Mutating a minibinder against a halobacterial FIST domain-containing protein

The target, a FIST domain-containing protein from Halobacteria, possibly a single domain of it: MDSARTQFLAGDRPDDVLLFIAESAVSDLGTLAQHGEQVERGVVLILEAERGRSAFEGATGVDPMTLASSAMNSEGDLDLDAFEGECPEADANGEDSADEADDAATEEHAPRFVFGFAEERNEEAGGIYAEGDVIHAYAVCECGTAYSDRWVAGE

The starting binder, 63 residues long: PSKEEYNAYSMYRLLSKLFPPSEEEEEEIYRYLEEAIERGVPPKEIIKRMGEMYEEIKRRRGQ

Co-folded model of the target and the binder:
Amino acid sequence: MDSARTQFLAGDRPDDVLLFIAESAVSDLGTLAQHGEQVERGVVLILEAERGRSAFEGATGVDPMTLASSAMNSEGDLDLDAFEGECPEADANGEDSADEADDAATEEHAPRFVFGFAEERNEEAGGIYAEGDVIHAYAVCECGTAYSDRWVAGE
Amino acid sequence: PSKEEYNAYSMYRLLSKLFPPSEEEEEEIYRYLEEAIERGVPPKEIIKRMGEMYEEIKRRRGQ
Repeated sequence: MDSARTQFLAGDRPDDVLLFIAESAVSDLGTLAQHGEQVERGVVLILEAERGRSAFEGATGVDPMTLASSAMNSEGDLDLDAFEGECPEADANGEDSADEADDAATEEHAPRFVFGFAEERNEEAGGIYAEGDVIHAYAVCECGTAYSDRWVAGE
Repeated sequence: PSKEEYNAYSMYRLLSKLFPPSEEEEEEIYRYLEEAIERGVPPKEIIKRMGEMYEEIKRRRGQ
């Protein structure tokens, strides 16, 4: 039996949302972990959409609708396994030195909060939207920058 | 639709799932979206306006 997170990422839970809350962002991670899956950097929750909105705002102080509207304008890379990401401000701030030893997922630019949303396949839109359901991820970086990523479910 | 234009539709679908408005509120938001697309309003502006409509609805109820 697949986990709720695995089912969500496969597009099998279109009415649920994914929440990630970094360990650094909460004083009582253990309480959140009772209702979700603990990962190295924090806790993952899969909740029905309306409950997920309320839980995300309650835990983080961030309305996921406000986050999404801000994040859609700024694309980065997000990983919903380890919850590492490439914040778009990391490149702008750090001057590209091509230093491979400097991980892009440093703590200064690691995702602090992530909200995931699944959008059903839309053949009329074409491109990746016709290939399958699309997972959208909206993140708040530890630096405060909001950014987004998207991909076809099941990848 | 362009990537930015599709984002406006994604914003509407996100709103419908996260904060189901009344049937009348939902039609108002979708009608705005369709009219704005047809008139060529920049998608970033559409997304911002829908966020403002969402905040207004939330404020009226919530308190």

The site spanned helices and strands of the target. Its hydrophobic part included Met65, Met72, Phe115 and Phe117, and its charged residues included Arg53, Glu57, Asp63, Glu119 and Arg150. The binder laid its first helix across this surface, while its third helix met the stretch from target Glu57 to Asn73.

All structures, and all gains, losses and ties in binding, were computed rather than measured. Each variant was made from the best design so far, and its mutations were kept only if predicted binding improved.

Ser10Thr, in the binder's first helix, improved predicted binding and was kept. Serine had formed a hydrogen bond to target Glu119. Threonine preserved it and also packed against target Met72, Glu119 and His136, so its extra methyl group probably filled space without displacing the hydroxyl.

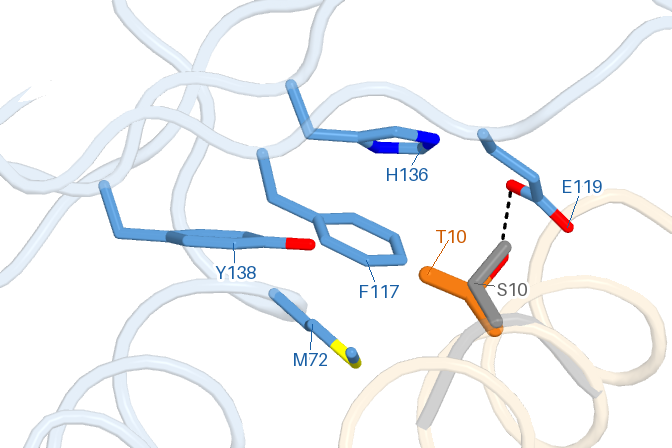
Ser10Thr, with the old side chain in gray, the new one in orange, and target Met72, Phe117, Glu119, His136 and Tyr138 in blue. The close-ups each come from a single predicted structure, whose polar contacts are dashed; a bond that most other predictions lack is treated as absent in the text.

Pro1Gln with Tyr6Phe left predicted binding essentially unchanged. At the binder's amino terminus, glutamine gave up a faint contact with target Ala125. Phenylalanine stayed against target Ala125 and Tyr129 but lost tyrosine's packing and hydrogen bond with target Glu119, which appeared dispensable in this setting.

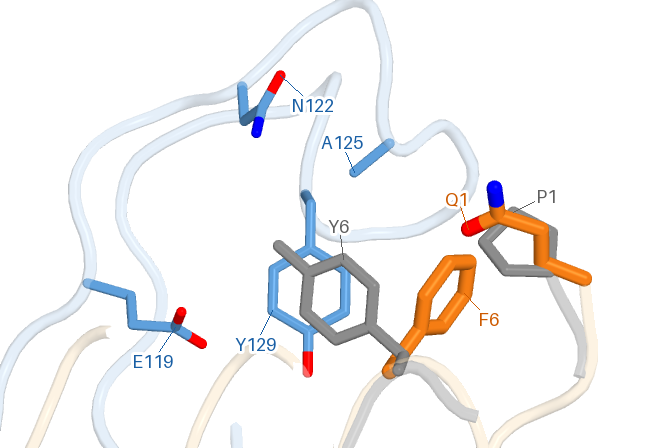
Pro1Gln and Tyr6Phe with target Glu119, Asn122, Ala125 and Tyr129.

Lys58Tyr, in the third helix, reduced predicted binding. Lysine had formed salt bridges with target Glu57 and Asp63, whereas tyrosine only grazed target Arg53. Pairing with the acidic residues was apparently worth more than any repulsion between lysine and that arginine.

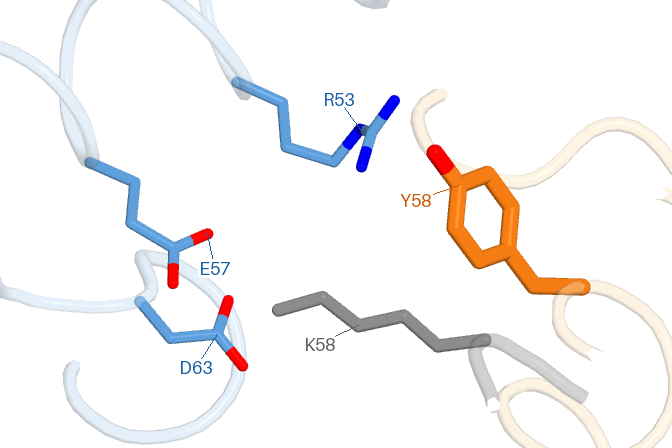
Lys58Tyr beside target Arg53, Glu57 and Asp63.

The next variant combined Leu14Lys and Leu18Lys, and predicted binding was greatly reduced. These first-helix leucines had covered a patch including target Met65, Phe115 and Phe117. With lysines, the binder could no longer be placed reliably on the target. The cost of burying charges on a hydrophobic surface was a likely cause, although neither mutation was tested alone.

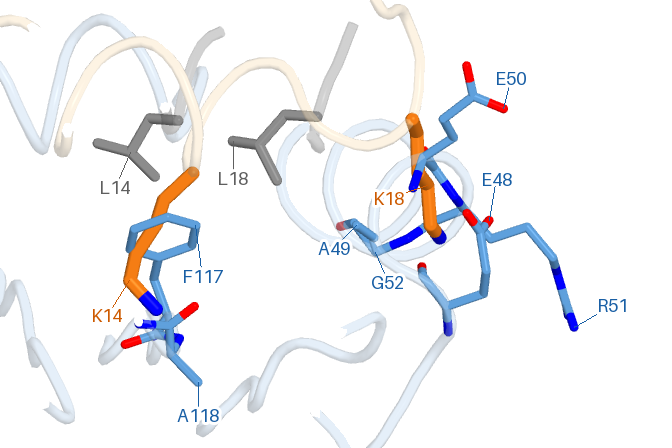
Leu14Lys and Leu18Lys laid onto the earlier design's pose, with target Glu48 to Gly52 and Phe117 to Glu119.

Arg13Ile with Lys58Arg made no appreciable difference to predicted binding. Isoleucine gave up the first-helix salt bridge to target Glu119 and only brushed the surface. Arginine at binder position 58 maintained the bridges to target Glu57 and Asp63, suggesting that either positive side chain could serve there.

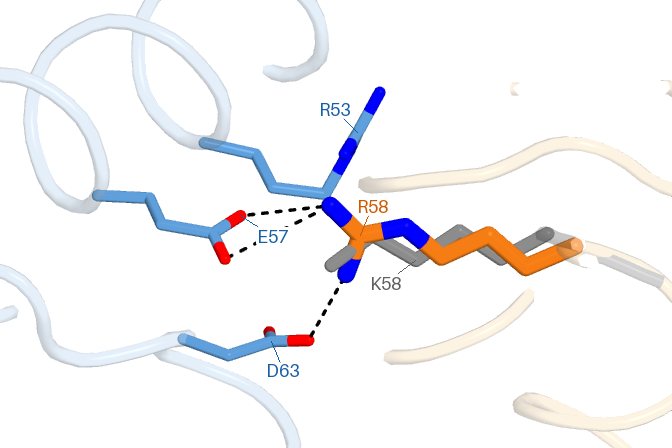
Lys58Arg beside target Arg53, Glu57 and Asp63.

Thr10His with Phe19Trp sharply reduced predicted binding. Histidine still hydrogen-bonded to target Glu119 and added a bond to target Tyr138. Tryptophan, in the loop after the first helix, rested on target Arg53 as phenylalanine had. The larger rings may have fitted poorly, but the contacts did not explain so large a loss.

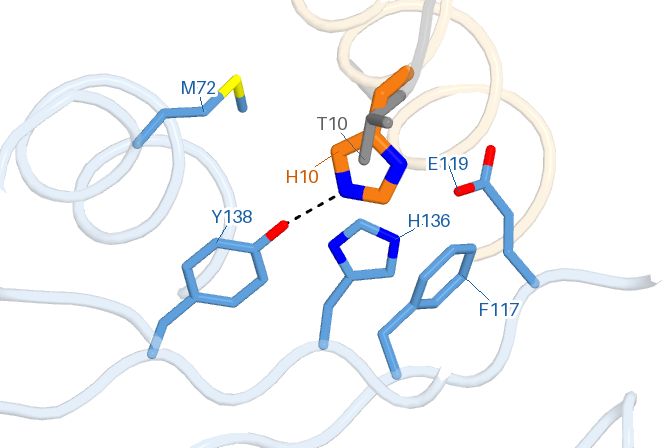
Thr10His among target Met72, Phe117, Glu119, His136 and Tyr138.

When Tyr6Asn was paired with Leu14Ile, predicted binding was reduced. Asparagine still reached target Tyr129 but lost target Glu119 and Ala125. Isoleucine retained leucine's contacts with target Met65, Phe117 and Tyr138, making the shortened side chain at binder position 6 the likelier cause.

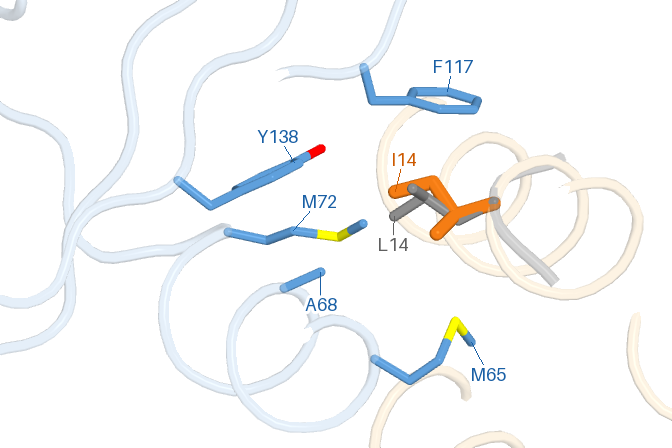
Leu14Ile with target Met65, Ala68, Met72, Phe117 and Tyr138.

Arg13Thr left predicted binding about the same. Threonine lost the salt bridge to target Glu119 and made only glancing contact with that residue and target Phe117. As with isoleucine earlier, the result suggested that this bridge contributed little overall.

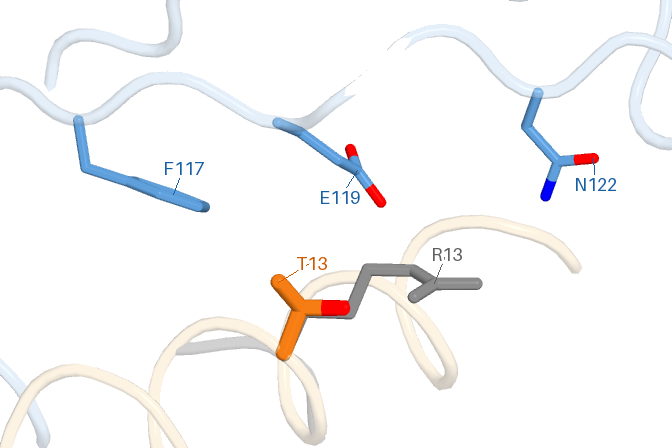
Arg13Thr near target Phe117, Glu119 and Asn122.

Leu15Phe and Leu18Ile together improved predicted binding, and both were carried forward. Phenylalanine took over leucine's contact with target Met65. Isoleucine kept the packing on target Arg53, Met65 and Phe115 and the backbone hydrogen bond to that arginine, but lost target Ala49 and Pro64. A better hydrophobic fit around the methionine was plausible, though the gain could not be assigned to either mutation.

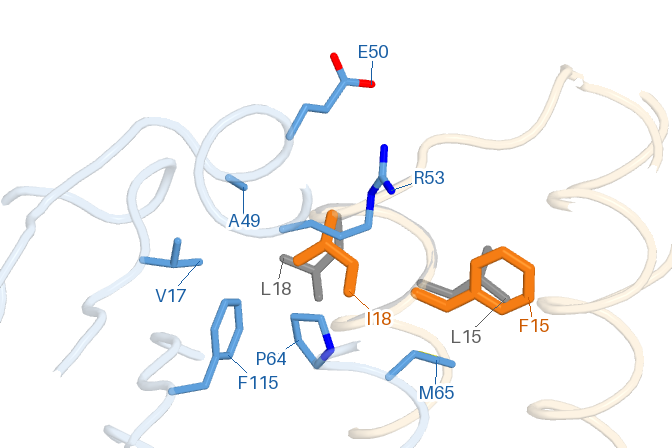
Leu15Phe and Leu18Ile with target Ala49, Arg53, Pro64, Met65 and Phe115.

Phe15Pro greatly reduced predicted binding. Proline still touched target Met65, but contacts shifted elsewhere, and binder Tyr54 lost its hydrogen bond to target Asp63. Proline lacks the backbone amide hydrogen that a helix relies on, so it probably distorted the first helix.

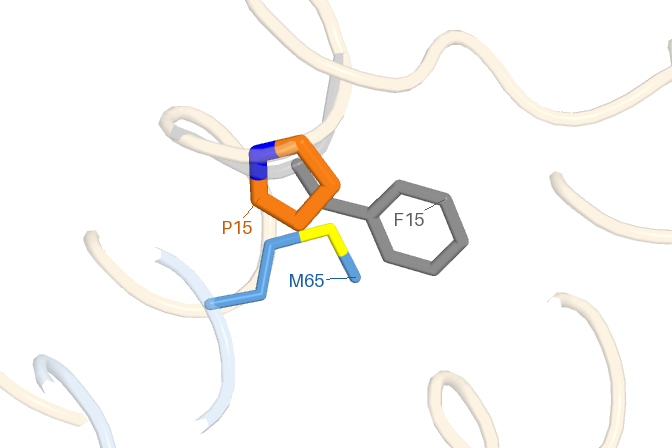
Phe15Pro beside target Met65.

With Ile18Ala, predicted binding was much reduced. Alanine preserved the backbone hydrogen bond to target Arg53 and touched target Ala49, but no longer reached target Met65 or Phe115. The position seemed to need the hydrophobic bulk that leucine and isoleucine had supplied.

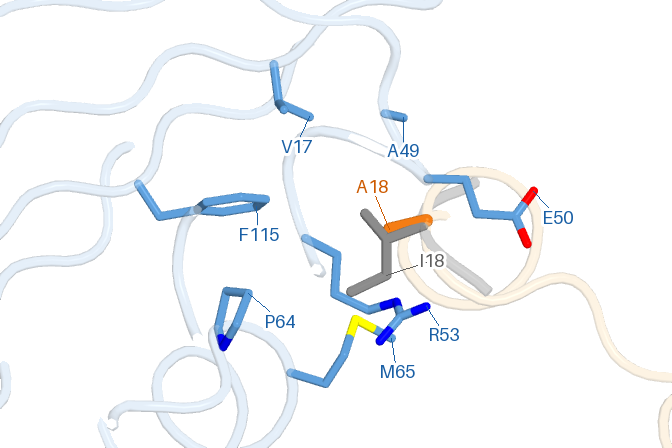
Ile18Ala with target Ala49, Arg53, Pro64, Met65 and Phe115.

Lys3Gln with Tyr6His improved predicted binding, and this variant became the best design so far. Glutamine exchanged a salt bridge with target Glu75 for hydrogen bonds to target Tyr129 and Arg150. Histidine retained the hydrogen bond to target Glu119 and the packing on target Tyr129. A neutral amide may have suited the arginine's surroundings better than lysine did, but the effects of the two mutations were not separated.

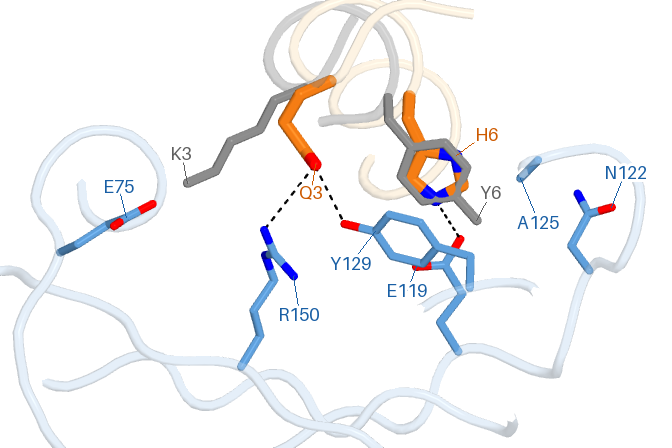
Lys3Gln and Tyr6His with target Glu75, Glu119, Tyr129 and Arg150.

Glu55Leu, in the third helix, improved predicted binding and was retained. Glutamate had placed its negative charge close to target Asp63. Leucine made only slight contact with that aspartate, so relief of repulsion was a likelier explanation than new packing.

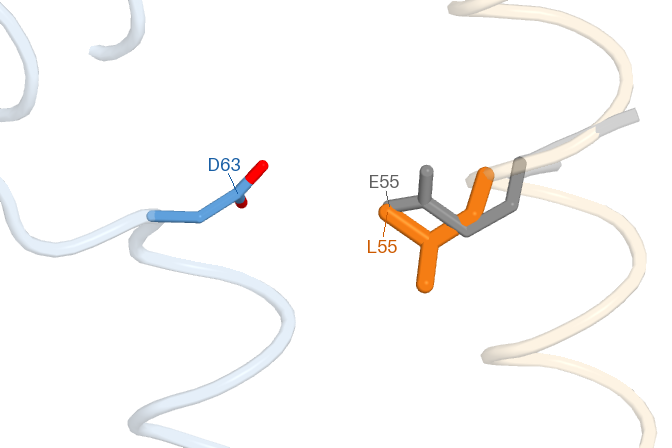
Glu55Leu beside target Asp63.

Gly51Leu, one helical turn away, improved predicted binding and joined the design. Glycine had made no lasting contact with the target, whereas leucine lay against target Met65 and Thr66. It probably extended the hydrophobic interface and may also have steadied the helix, since leucine favors helical structure far more than glycine does.

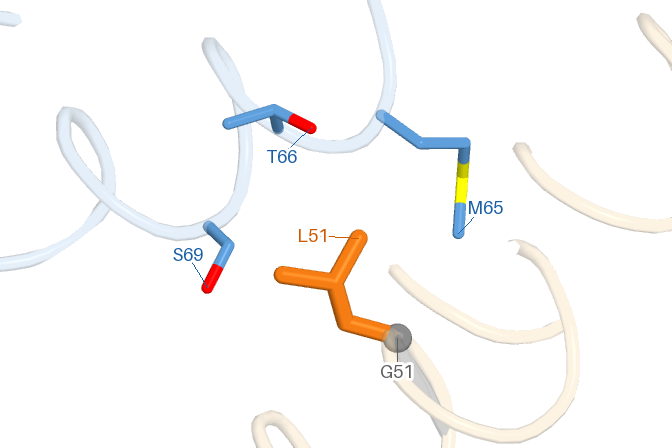
Gly51Leu with target Met65, Thr66 and Ser69.

His6Phe reduced predicted binding. Phenylalanine touched target Ala125 but lost the hydrogen bond to target Glu119, and both it and binder Gln3 ceased to pack on target Tyr129. The earlier, tolerated phenylalanine had also lacked that bond but had stayed against the tyrosine, so the lost packing may have made the difference here.

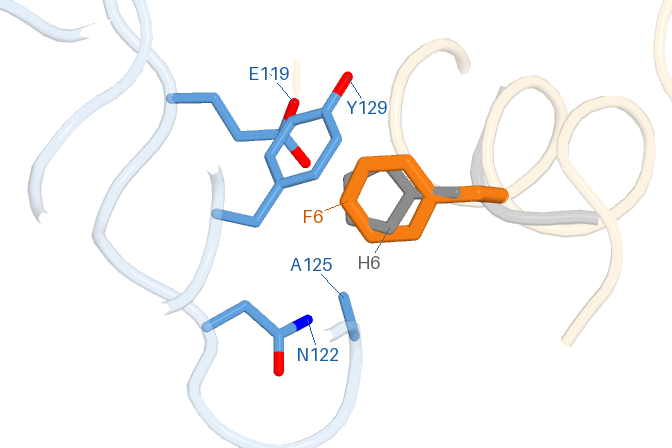
His6Phe with target Glu119, Asn122, Ala125 and Tyr129.

After Phe19Ile, predicted binding was effectively unchanged. Isoleucine remained against target Arg53 and also reached target Met65, while contacts elsewhere were both gained and lost. This loop position did not appear to require an aromatic ring.

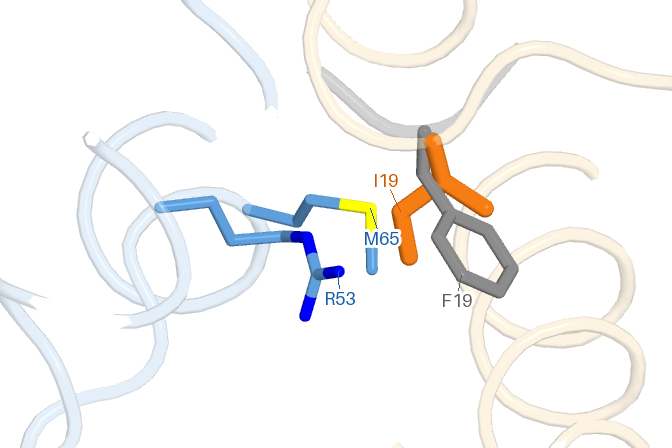
Phe19Ile beside target Arg53 and Met65.

Leu14Ile, this time alone, had little effect on predicted binding. Isoleucine covered target Met65 and Phe117 as leucine had, and added target Tyr138. Although the design had since changed, this tolerance supported the inference that Tyr6Asn had caused the earlier loss.

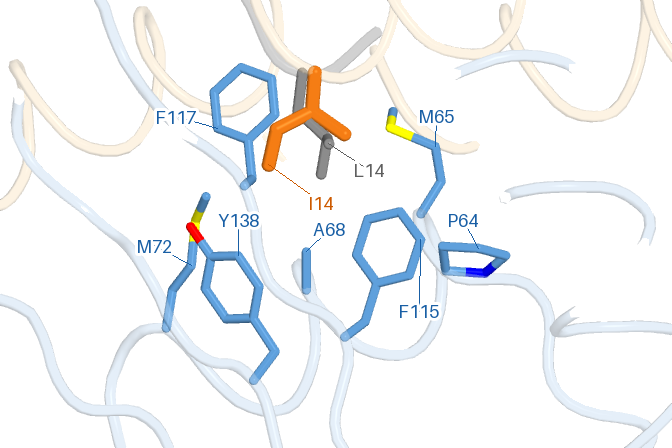
Leu14Ile among target Met65, Met72, Phe115, Phe117 and Tyr138.

His6Lys combined with Phe15Leu left predicted binding about level. Lysine lost the hydrogen bond to target Glu119, but formed one to the backbone of target Ala125 and stayed against target Tyr129. Leucine maintained the contact with target Met65. Its return hinted that Leu18Ile had mattered more than Leu15Phe, although opposing effects could have cancelled here.

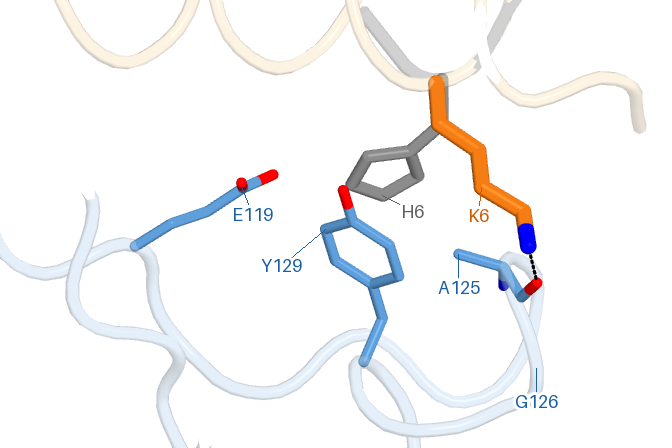
His6Lys with target Glu119, Ala125, Gly126 and Tyr129.

Tyr54Ala reduced predicted binding. From the third helix, tyrosine had lain against target Arg53, Asp63 and Met65 and hydrogen-bonded to the aspartate. Alanine reached only the methionine, suggesting that a large ring with a polar tip suited this boundary between charged and hydrophobic surface.

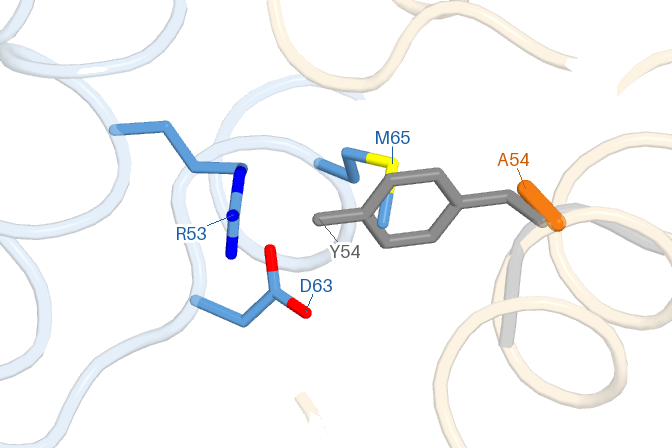
Tyr54Ala beside target Arg53, Asp63 and Met65.

The best design overall carried Lys3Gln, Tyr6His, Ser10Thr, Leu15Phe, Leu18Ile, Gly51Leu and Glu55Leu. Its predicted binding was greatly improved over the start, and its interface was modelled with confidence.

Its sequence was: PSQEEHNAYTMYRLFSKIFPPSEEEEEEIYRYLEEAIERGVPPKEIIKRMLEMYLEIKRRRGQ

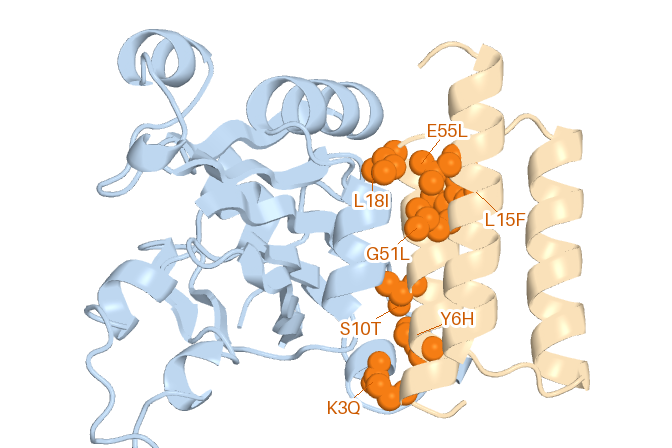
The whole final complex, with the target in pale blue, the binder in pale orange, and side chains that differ from the start as orange spheres.

Taken together, the predictions favored a binder that covered target Met65, Phe115 and Phe117 with sizeable hydrophobic side chains: leucine or isoleucine at binder positions 14 and 18, phenylalanine or leucine at 15, and leucine at 51. Around this core they favored threonine at 10 against target Glu119, tyrosine at 54, and an uncharged residue at 55 with a positive one at 58 near target Asp63. Glutamine at 3 and histidine at 6 were favored as a pair beside target Tyr129. Binder position 13 tolerated the loss of its salt bridge, and position 19 accepted phenylalanine or isoleucine.

The predictions disfavored lysines at binder positions 14 and 18 together, proline at 15, alanine at 18 or 54, tyrosine at 58, and histidine at 10 combined with tryptophan at 19. At position 6, asparagine was probably harmful, and the effect of phenylalanine depended on the surrounding design.